Q: What is the target?

A: A bacterial protein with a 2Fe-2S ferredoxin-type domain, here paired with a 93-residue minibinder.

Q: The target's sequence is MAYKITINDHIYELDLEGEMPLLWVLRDVLGMAGTKFGCGRGLCGACTVLIDGAPTRSCITTLDSIGTSVVVTIEGIHKIPSGQRIQDAWLALDVSQCGYCQSGQIVSATALLNEKSKPTESDIDDGMGGNICRCGTYQRIRNAILLAAAG

The starting binder is GLEELKDIVRDNLKEAKTPFQAASVIDFMLFMLAPDNAEYAMNPDGTPNYEYWKEHVDKDILEAMFDLALDAVEDNPELKEEVEKLRDRALHH

Here is the predicted structure of the unmutated complex.
């Protein structure tokens, strides 16, 4: 069945099965490999994208559930002003170590900063709690979000 | 822990539809099995650095995990071939 979806300001017409996870639409079909596979069950946050600005686990979100919503992935996150500030802060503080989980972290942090422009540490803990970081970069992540919020 | 990782790998490989999807599940498996200082275990593009893996992972655990992965795709020749290629790279490269 043909689906028309908006990803990073581009419209794609896709003749795919409606129950296909958005994660595989992005990575496998469209070659947007920045969105990472993780647990496959919505638990770890590696697959996080924005759907109409809301952090969403793409591994359990089906193609047929997108409708007219706008999808933003790590590849397009810089087009959002808070996303650009988050990425700049990530670079400034050298947050990434292995890099695997950082796409989902950046996307979740962008959504947090859009919702709360001056987040407290508690706001950060609550907004980022669904994104697991194996490399132990959580303190750098917190500092980067605070830096991005300051401007 | 390891038992949760086994379930994640098995279940997602059984659901995988393409070699690329199976490879993505294996990439996650390898990321989760990496030593605590995993900074050099992944290439900048997020794929495994197999030379690092050969030197720094418990080979018995890695073999057991690939055996589990191969069992999960045993009825799908295309996925089995992809998982075998990744296994050879990780264990024998």
């Amino acid at each position: 069945m043909a689906y028309k979806i908006t990803i990073n300001d581009h419209i794609y017409e896709l003749d795919l099965e409606g129950e296909m996870p958005l994660l595989w639409v992005l990575r496998d079909v469209l070659g947007m490999a920045g969105t990472k596979f993780g647990c496959g069950r919505g638990l770890c946050g590696a697959c996080t994208v924005l759907i109409d600005g809301a952090p969403t686990r793409s591994c359990i979100t089906t193609l047929d559930s997108i409708g007219t919503s706008v999808v933003v992935t790590i590849e397009g996150i810089h087009k959002i002003p808070s996303g650009q500030r988050i990425q700049d802060a990530w670079l400034a503080l050298d947050v990434s170590q292995c890099g695997y989980c950082q796409s989902g972290q950046i996307v979740s942090a962008t959504a947090l900063l859009n919702e709360k422009s001056k987040p407290t540490e508690s706001d950060i803990d609550d907004g980022m709690g669904g994104n697991i970081c194996r490399c132990g970069t959580y303190q750098r992540i917190r500092n980067a979000i605070l830096l991005a919020a300051a401007g | 822990g390891l038992e949760e990782l086994k379930d994640i790998v098995r279940d997602n490989l059984k659901e995988a539809k393409t070699p690329f999807q199976a490879a993505s599940v294996i990439d996650f498996m390898l990321f989760m099995l990496a030593p605590d200082n995993a900074e050099y275990a992944m290439n900048p593009d997020g794929t495994p650095n197999y030379e690092y893996w050969k030197e720094h992972v418990d080979k018995d655990i890695l073999e057991a995990m690939f055996d589990l992965a191969l069992d999960a795709v045993e009825d799908n020749p295309e996925l089995k071939e992809e998982v075998e290629k990744l296994r050879d790279r990780a264990l024998h490269h």

Where is the site?

A: It spans the target's helical Trp24, Arg27 and Asp28, and loops bearing Lys36 to Arg41, Cys59, Gln97, Cys98, Tyr100 and Arg134. All structures and outcomes here are computed, and no affinity is measured. Each mutant is made from, and compared with, the incumbent, the best design so far.

Q: The first mutant has Gln21His and Pro35Gly. The binder's Gln21 lies against the target's Trp24 and hydrogen-bonds to its Asp28; Pro35's backbone bonds to its Arg134. Is binding predicted to be less or more avid?

A: About equally avid, so the starting design stays. His21 trades the Asp28 bond for one to Trp24, and Gly35 only grazes Arg134. Nearby gains and losses may cancel.

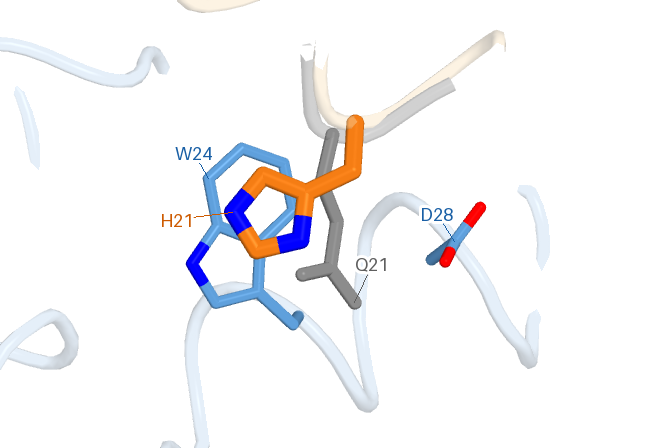
Gln21His beside the target's Trp24 and Asp28, with the old side chain gray, the new one orange and target residues blue. In every panel, a dashed line is a polar contact in that particular model; the text follows the consensus of the predictions, so the two can differ.

Q: The binder's Ser24, in helix 2, touches the target's Trp24 and hydrogen-bonds to its Arg27. After Ser24Met, does the model bind more or less avidly?

A: Less avidly, it seems, and no reliable pose emerges. Methionine probably fits poorly where a short polar group meets the arginine.

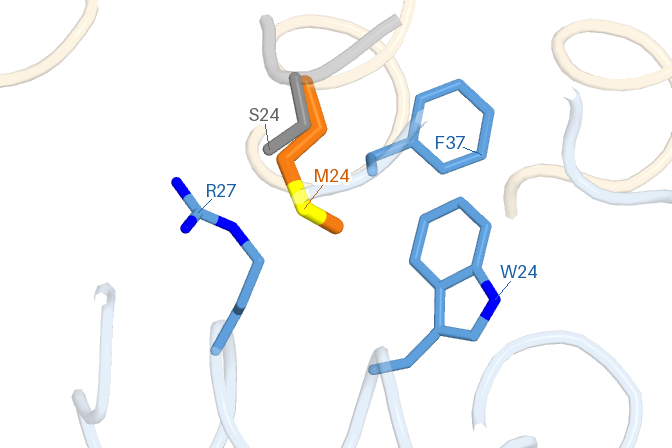
Ser24Met with the target's Trp24, Arg27 and Phe37.

Q: Phe31, also in helix 2, rests on the target's Cys98, Tyr100 and Arg134. Classify Phe31Tyr as affinity-enhancing, affinity-reducing or neutral.

A: Affinity-enhancing in the prediction, and it becomes the incumbent. Tyrosine keeps the ring contacts and hydrogen-bonds to Arg134's backbone, which plausibly explains the gain, though contacts around the target's Arg41 also shift.

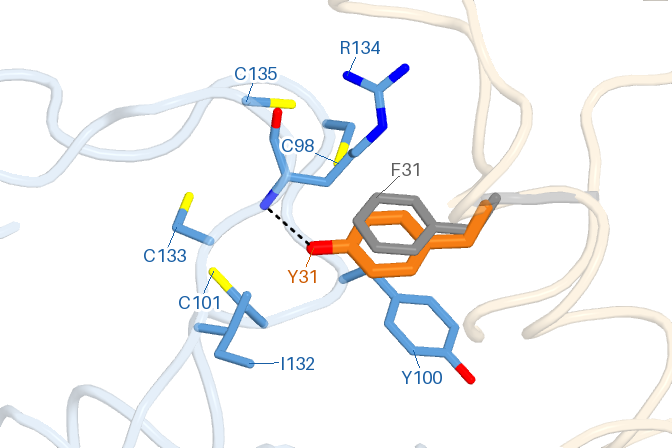
Phe31Tyr among the target's Cys98, Tyr100 and Arg134.

Q: Next come Gln21His and Tyr31Phe, replacing the binder's hydrogen-bonding partners for the target's Asp28 and Arg134. Pick the word for predicted binding: stronger or weaker?

A: Much weaker, with no dependable pose. Losing both bonds may matter, but the first mutant also has His21 and Phe31 and holds its pose, so the size of the drop is unexplained.

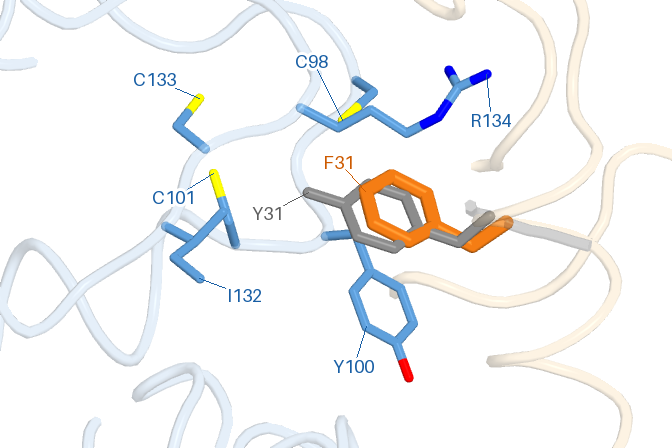
Tyr31Phe near the target's Cys98, Tyr100 and Arg134.

Q: Take Val25His, Phe28Met and Glu39Ala. The binder's Val25 touches the target's Phe37; Phe28 covers its Phe37, Gly38, Cys39 and Tyr100; Glu39 meets its Gln97. Is the modelled effect enhancing, neutral or detrimental?

A: Strongly detrimental, leaving the pose uncertain. Disturbing the hydrophobic cover over Phe37 is a likely cause, but no single change can be blamed.

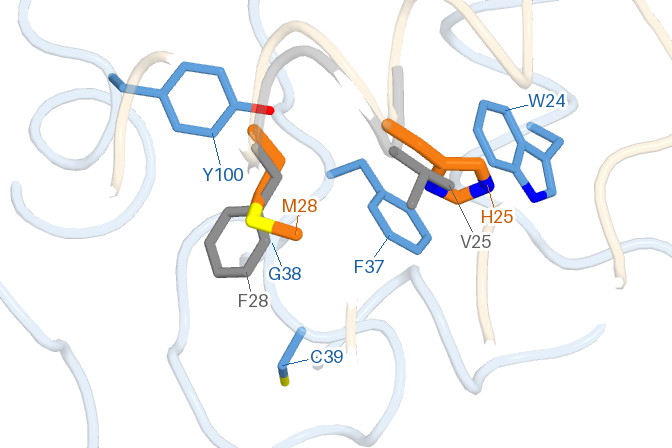
Phe28Met and Val25His by the target's Trp24, Phe37 and Tyr100.

Q: Now Asn12Ser and Pro35Arg. Asn12, in helix 1, touches the target's Phe37 and bonds to its Cys39 backbone; the loop residue Pro35 now just brushes its Arg134. Is this mutant expected to bind less or more avidly than the incumbent?

A: More avidly, and both changes carry forward. Ser12 keeps Phe37 but loses the bond, while Arg35 puts a like charge near Arg134. The binder's Ala38 gains contact with the target's Cys98, but Ala34 and Asp36 lose their links to Arg134. These contacts don't explain the improvement.

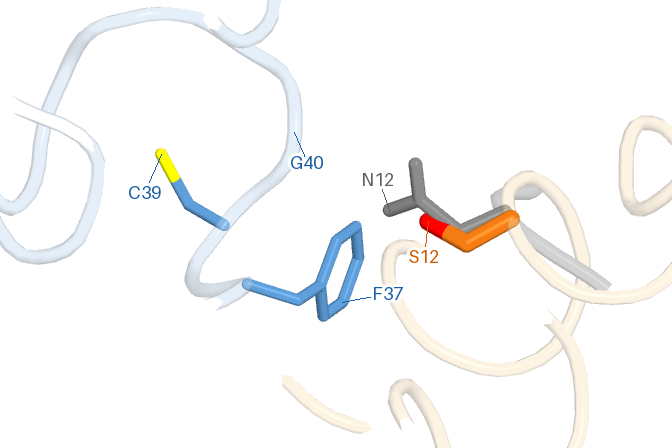
Asn12Ser beside the target's Phe37, Cys39 and Gly40.

Q: Asp7 hardly reaches the target's Arg41, while Tyr31 sits against its Cys98, Tyr100 and Arg134, bonding to the last. After Asp7Glu and Tyr31Met, is modelled binding more or less avid?

A: Less avid, it seems. Glu7 finds no steady partner, and Met31 keeps Tyr100 and Arg134 but loses Cys98 and the hydrogen bond. The missing ring and hydroxyl are the likelier cause, though the changes come together.

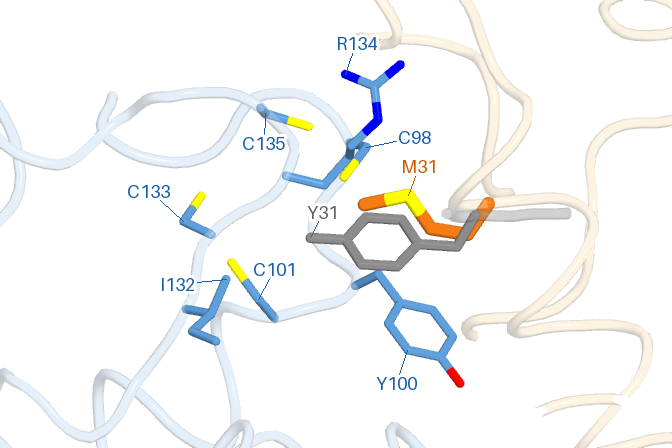
Tyr31Met with the target's Cys98, Tyr100 and Arg134.

Q: Consider Ile8Glu, Glu15Arg and Ser24Asp. Ile8 touches the target's Cys39 and Arg41, Glu15 now has no steady partner, and the binder's Ser24 meets the target's Trp24 and Arg27. Affinity-enhancing, affinity-reducing or neutral?

A: Predicted to be affinity-enhancing, so all three join the incumbent. Glu8 keeps the old contacts, and Arg15 hydrogen-bonds to the backbone of the target's Gly40 and Cys59. Asp24 forms a salt bridge with Arg27, bonds to Trp24 and touches the target's Phe37. Tyr31 loses its backbone bond. The new polar pairings probably outweigh that, but the credit can't be divided.

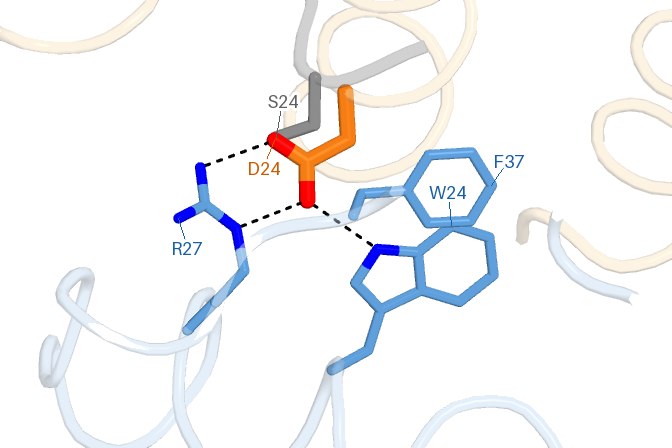
Ser24Asp among the target's Trp24, Arg27 and Phe37.

Q: What about Asp24Asn with Val25Gly? The binder's Asp24 holds that salt bridge, and Val25 leans on the target's Trp24 and Phe37. Stronger or weaker in the prediction?

A: Far weaker, without a trustworthy pose. Asparagine lacks the charge, while glycine removes packing and tends to loosen helices. Either could be responsible.

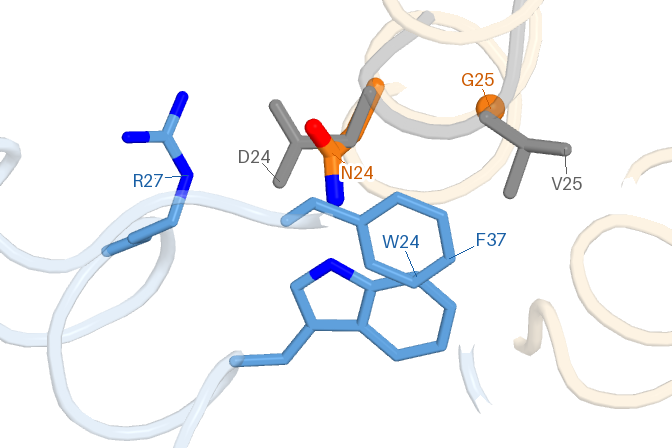
Asp24Asn and Val25Gly, laid onto the earlier design's pose, with the target's Trp24, Arg27 and Phe37.

Q: The binder's Ser12 touches the target's Phe37. Classify the computed effect of Ser12Tyr: enhancing, neutral or detrimental?

A: Strongly detrimental. Tyr12 adds contacts with the target's Trp24 and Gly40 and bonds to its Cys59 backbone, but the binder's Arg15 loses its bonds to Gly40 and Cys59. The large ring apparently displaces a more useful neighbor.

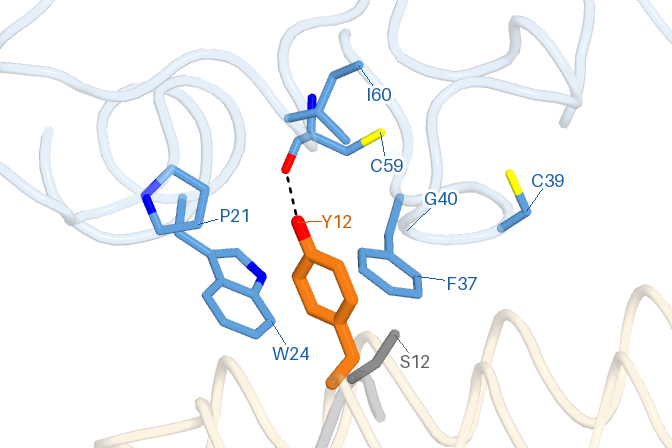
Ser12Tyr near the target's Trp24, Phe37, Gly40 and Cys59.

Q: Then Ser12Asn with Phe20Leu. Ser12 still meets the target's Phe37, and Phe20 lies over its Arg27 and Asp28. Less or more avid, by prediction?

A: More avid, making this the incumbent. Asn12 restores the bond to the target's Cys39 backbone, while Leu20 touches only Asp28. The binder's Met32 and Glu39 also gain hydrogen bonds to the target's Arg134 and Gln97. The added bonds may explain the gain, but neither change is isolated.

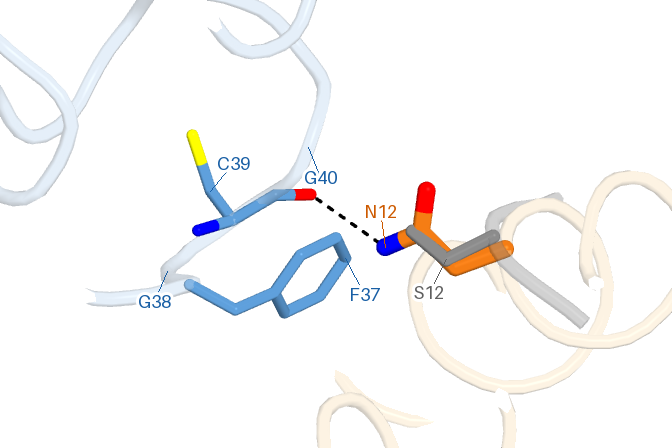
Ser12Asn beside the target's Phe37, Gly38 and Cys39.

Q: Asn12 has that Cys39 bond, and Val25 contacts the target's Trp24 and Phe37. After Asn12Asp and Val25Thr, does the model bind more or less avidly?

A: Far less avidly, it seems, and its placement is unreliable. Both changes preserve shape, but aspartate loses the amide's hydrogen-bond donor and threonine puts a hydroxyl against aromatic rings. Either mismatch could matter.

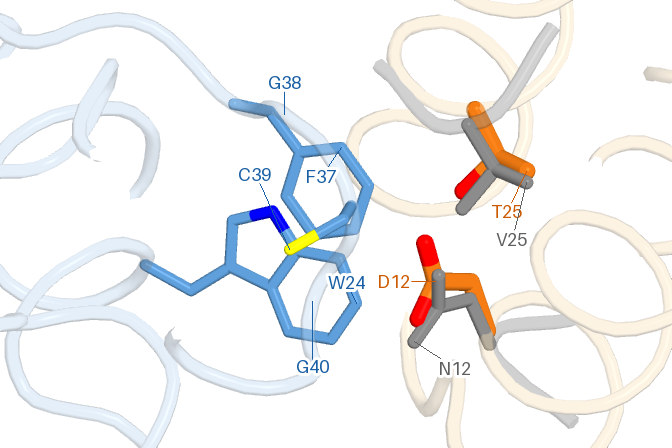
Asn12Asp and Val25Thr, laid onto the earlier design's pose, with the target's Trp24, Phe37 and Cys39.

Q: Next are Leu20Phe and Ala64Glu. Leu20 touches the target's Asp28; Ala64, in helix 4, has no lasting target contact. How does predicted affinity classify?

A: Neutral, so the incumbent stays. Phe20 regains the target's Arg27 as a few contacts slip elsewhere, and Glu64 finds no partner. Position 20 seems to accept either hydrophobic residue, hinting that Asn12 matters more in the earlier pairing.

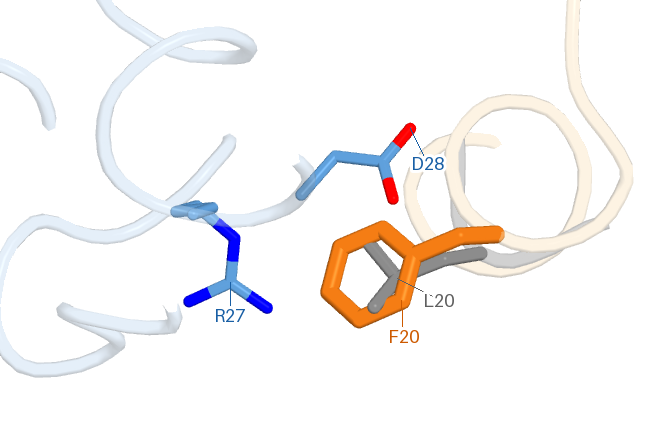
Leu20Phe with the target's Arg27 and Asp28.

Q: The binder's loop residue Gly46 skims the target's Lys36 and Tyr100. With Gly46Ala, is computed binding stronger or weaker?

A: Neither; about equal, and it isn't kept. Ala46 stays just as peripheral, so its methyl group probably adds little.

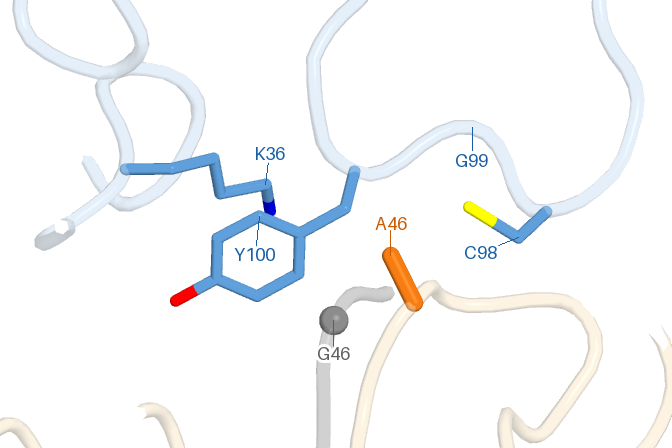
Gly46Ala near the target's Lys36 and Tyr100.

Q: Take Tyr31Asn and Asp45Glu. Tyr31 now rests on the target's Tyr100 and Arg134, and Asp45 scarcely meets its Lys36. Is the predicted effect enhancing, neutral or detrimental?

A: Strongly detrimental, with no convincing pose. Losing the ring is the likelier cause, since asparagine cannot cover the same surface, though Glu45 may contribute.

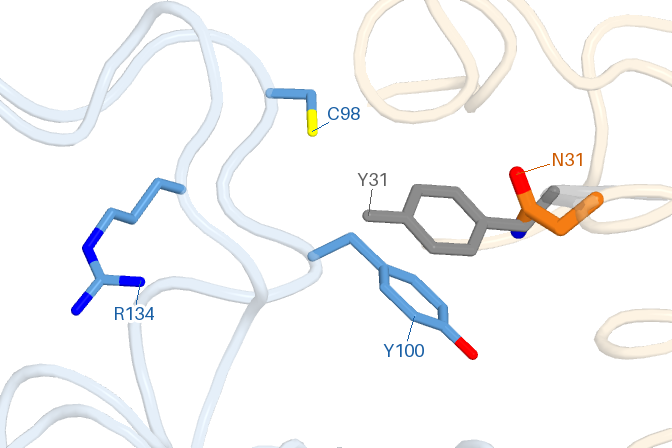
Tyr31Asn by the target's Cys98, Tyr100 and Arg134.

Q: Now Thr18Asn, Tyr31Asp and Met42Tyr. Thr18 hydrogen-bonds to the target's Asp28, Tyr31 meets its Tyr100 and Arg134, and Met42 also touches Tyr100. Is this mutant expected to bind less or more avidly?

A: Much less avidly, and the pose is unresolved. An acid near Arg134 might seem attractive, but the result fits a need for the ring at 31. The other changes could share the blame.

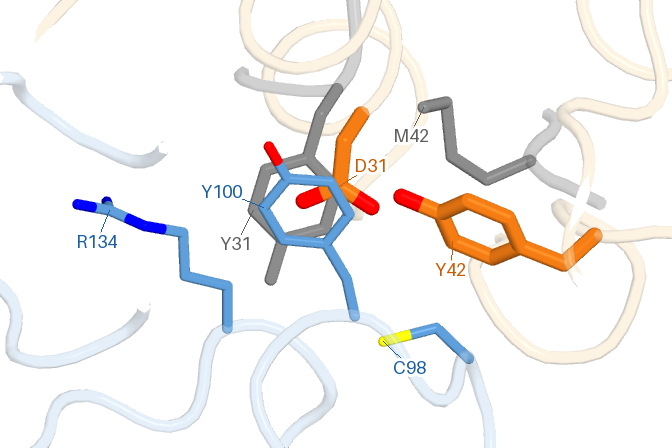
Tyr31Asp and Met42Tyr with the target's Cys98, Tyr100 and Arg134.

Q: The binder's Asp24 bonds to the target's Trp24, touches its Phe37 and pairs with its Arg27. After Asp24Val, is modelled binding more or less avid?

A: Far less avid, it seems, with no credible pose. Valine offers neither charge nor hydrogen bonding. As with methionine, a nonpolar side chain appears ill-suited here.

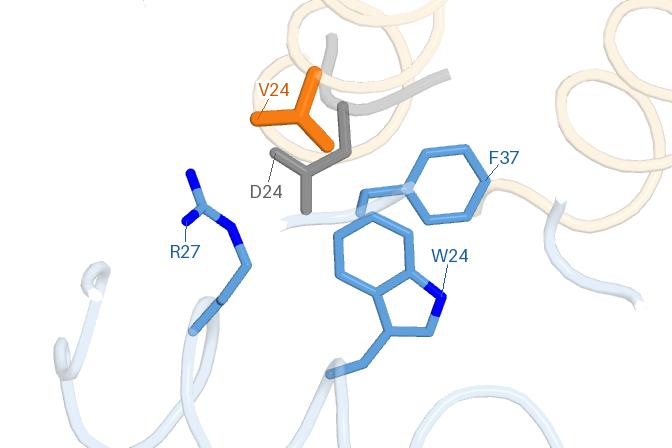
Asp24Val among the target's Trp24, Arg27 and Phe37.

Q: Which design is best overall?

A: The incumbent established by Ser12Asn and Phe20Leu. It differs from the start by Ile8Glu, Glu15Arg, Phe20Leu, Ser24Asp, Phe31Tyr and Pro35Arg, and is predicted to bind far better, with a confidently modelled interface.

Its sequence is GLEELKDEVRDNLKRAKTPLQAADVIDFMLYMLARDNAEYAMNPDGTPNYEYWKEHVDKDILEAMFDLALDAVEDNPELKEEVEKLRDRALHH

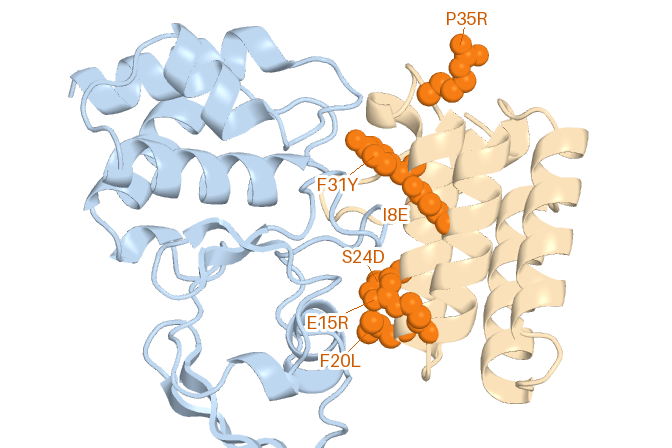
The whole final complex, with the target pale blue, the binder pale orange and side chains that differ from the start as orange spheres.

Q: What does this target want from a binder?

A: The predictions favor a hydrophobic core of contacts with matched polar groups around it. On the binder's helix 2, that means Val25 and Phe28 over the target's Phe37, tyrosine at 31 against its Tyr100 and Arg134, and a short polar residue at 24, preferably aspartate, facing its Arg27.

On helix 1, they favor a compact, uncharged residue at 12, with asparagine reaching the target's Cys39 backbone, and room for Arg15 to reach its Gly40 and Cys59. The binder's Glu8 and Asp11 sit by the target's Arg41, and Thr18 and Gln21 bond to its Asp28. Positions 20, 46 and 64 appear more forgiving.

The predictions argue against nonpolar residues at 24 and a bulky ring at 12. They also discourage losing the ring at 31 or making 25 polar or glycine, though those changes appear only alongside others.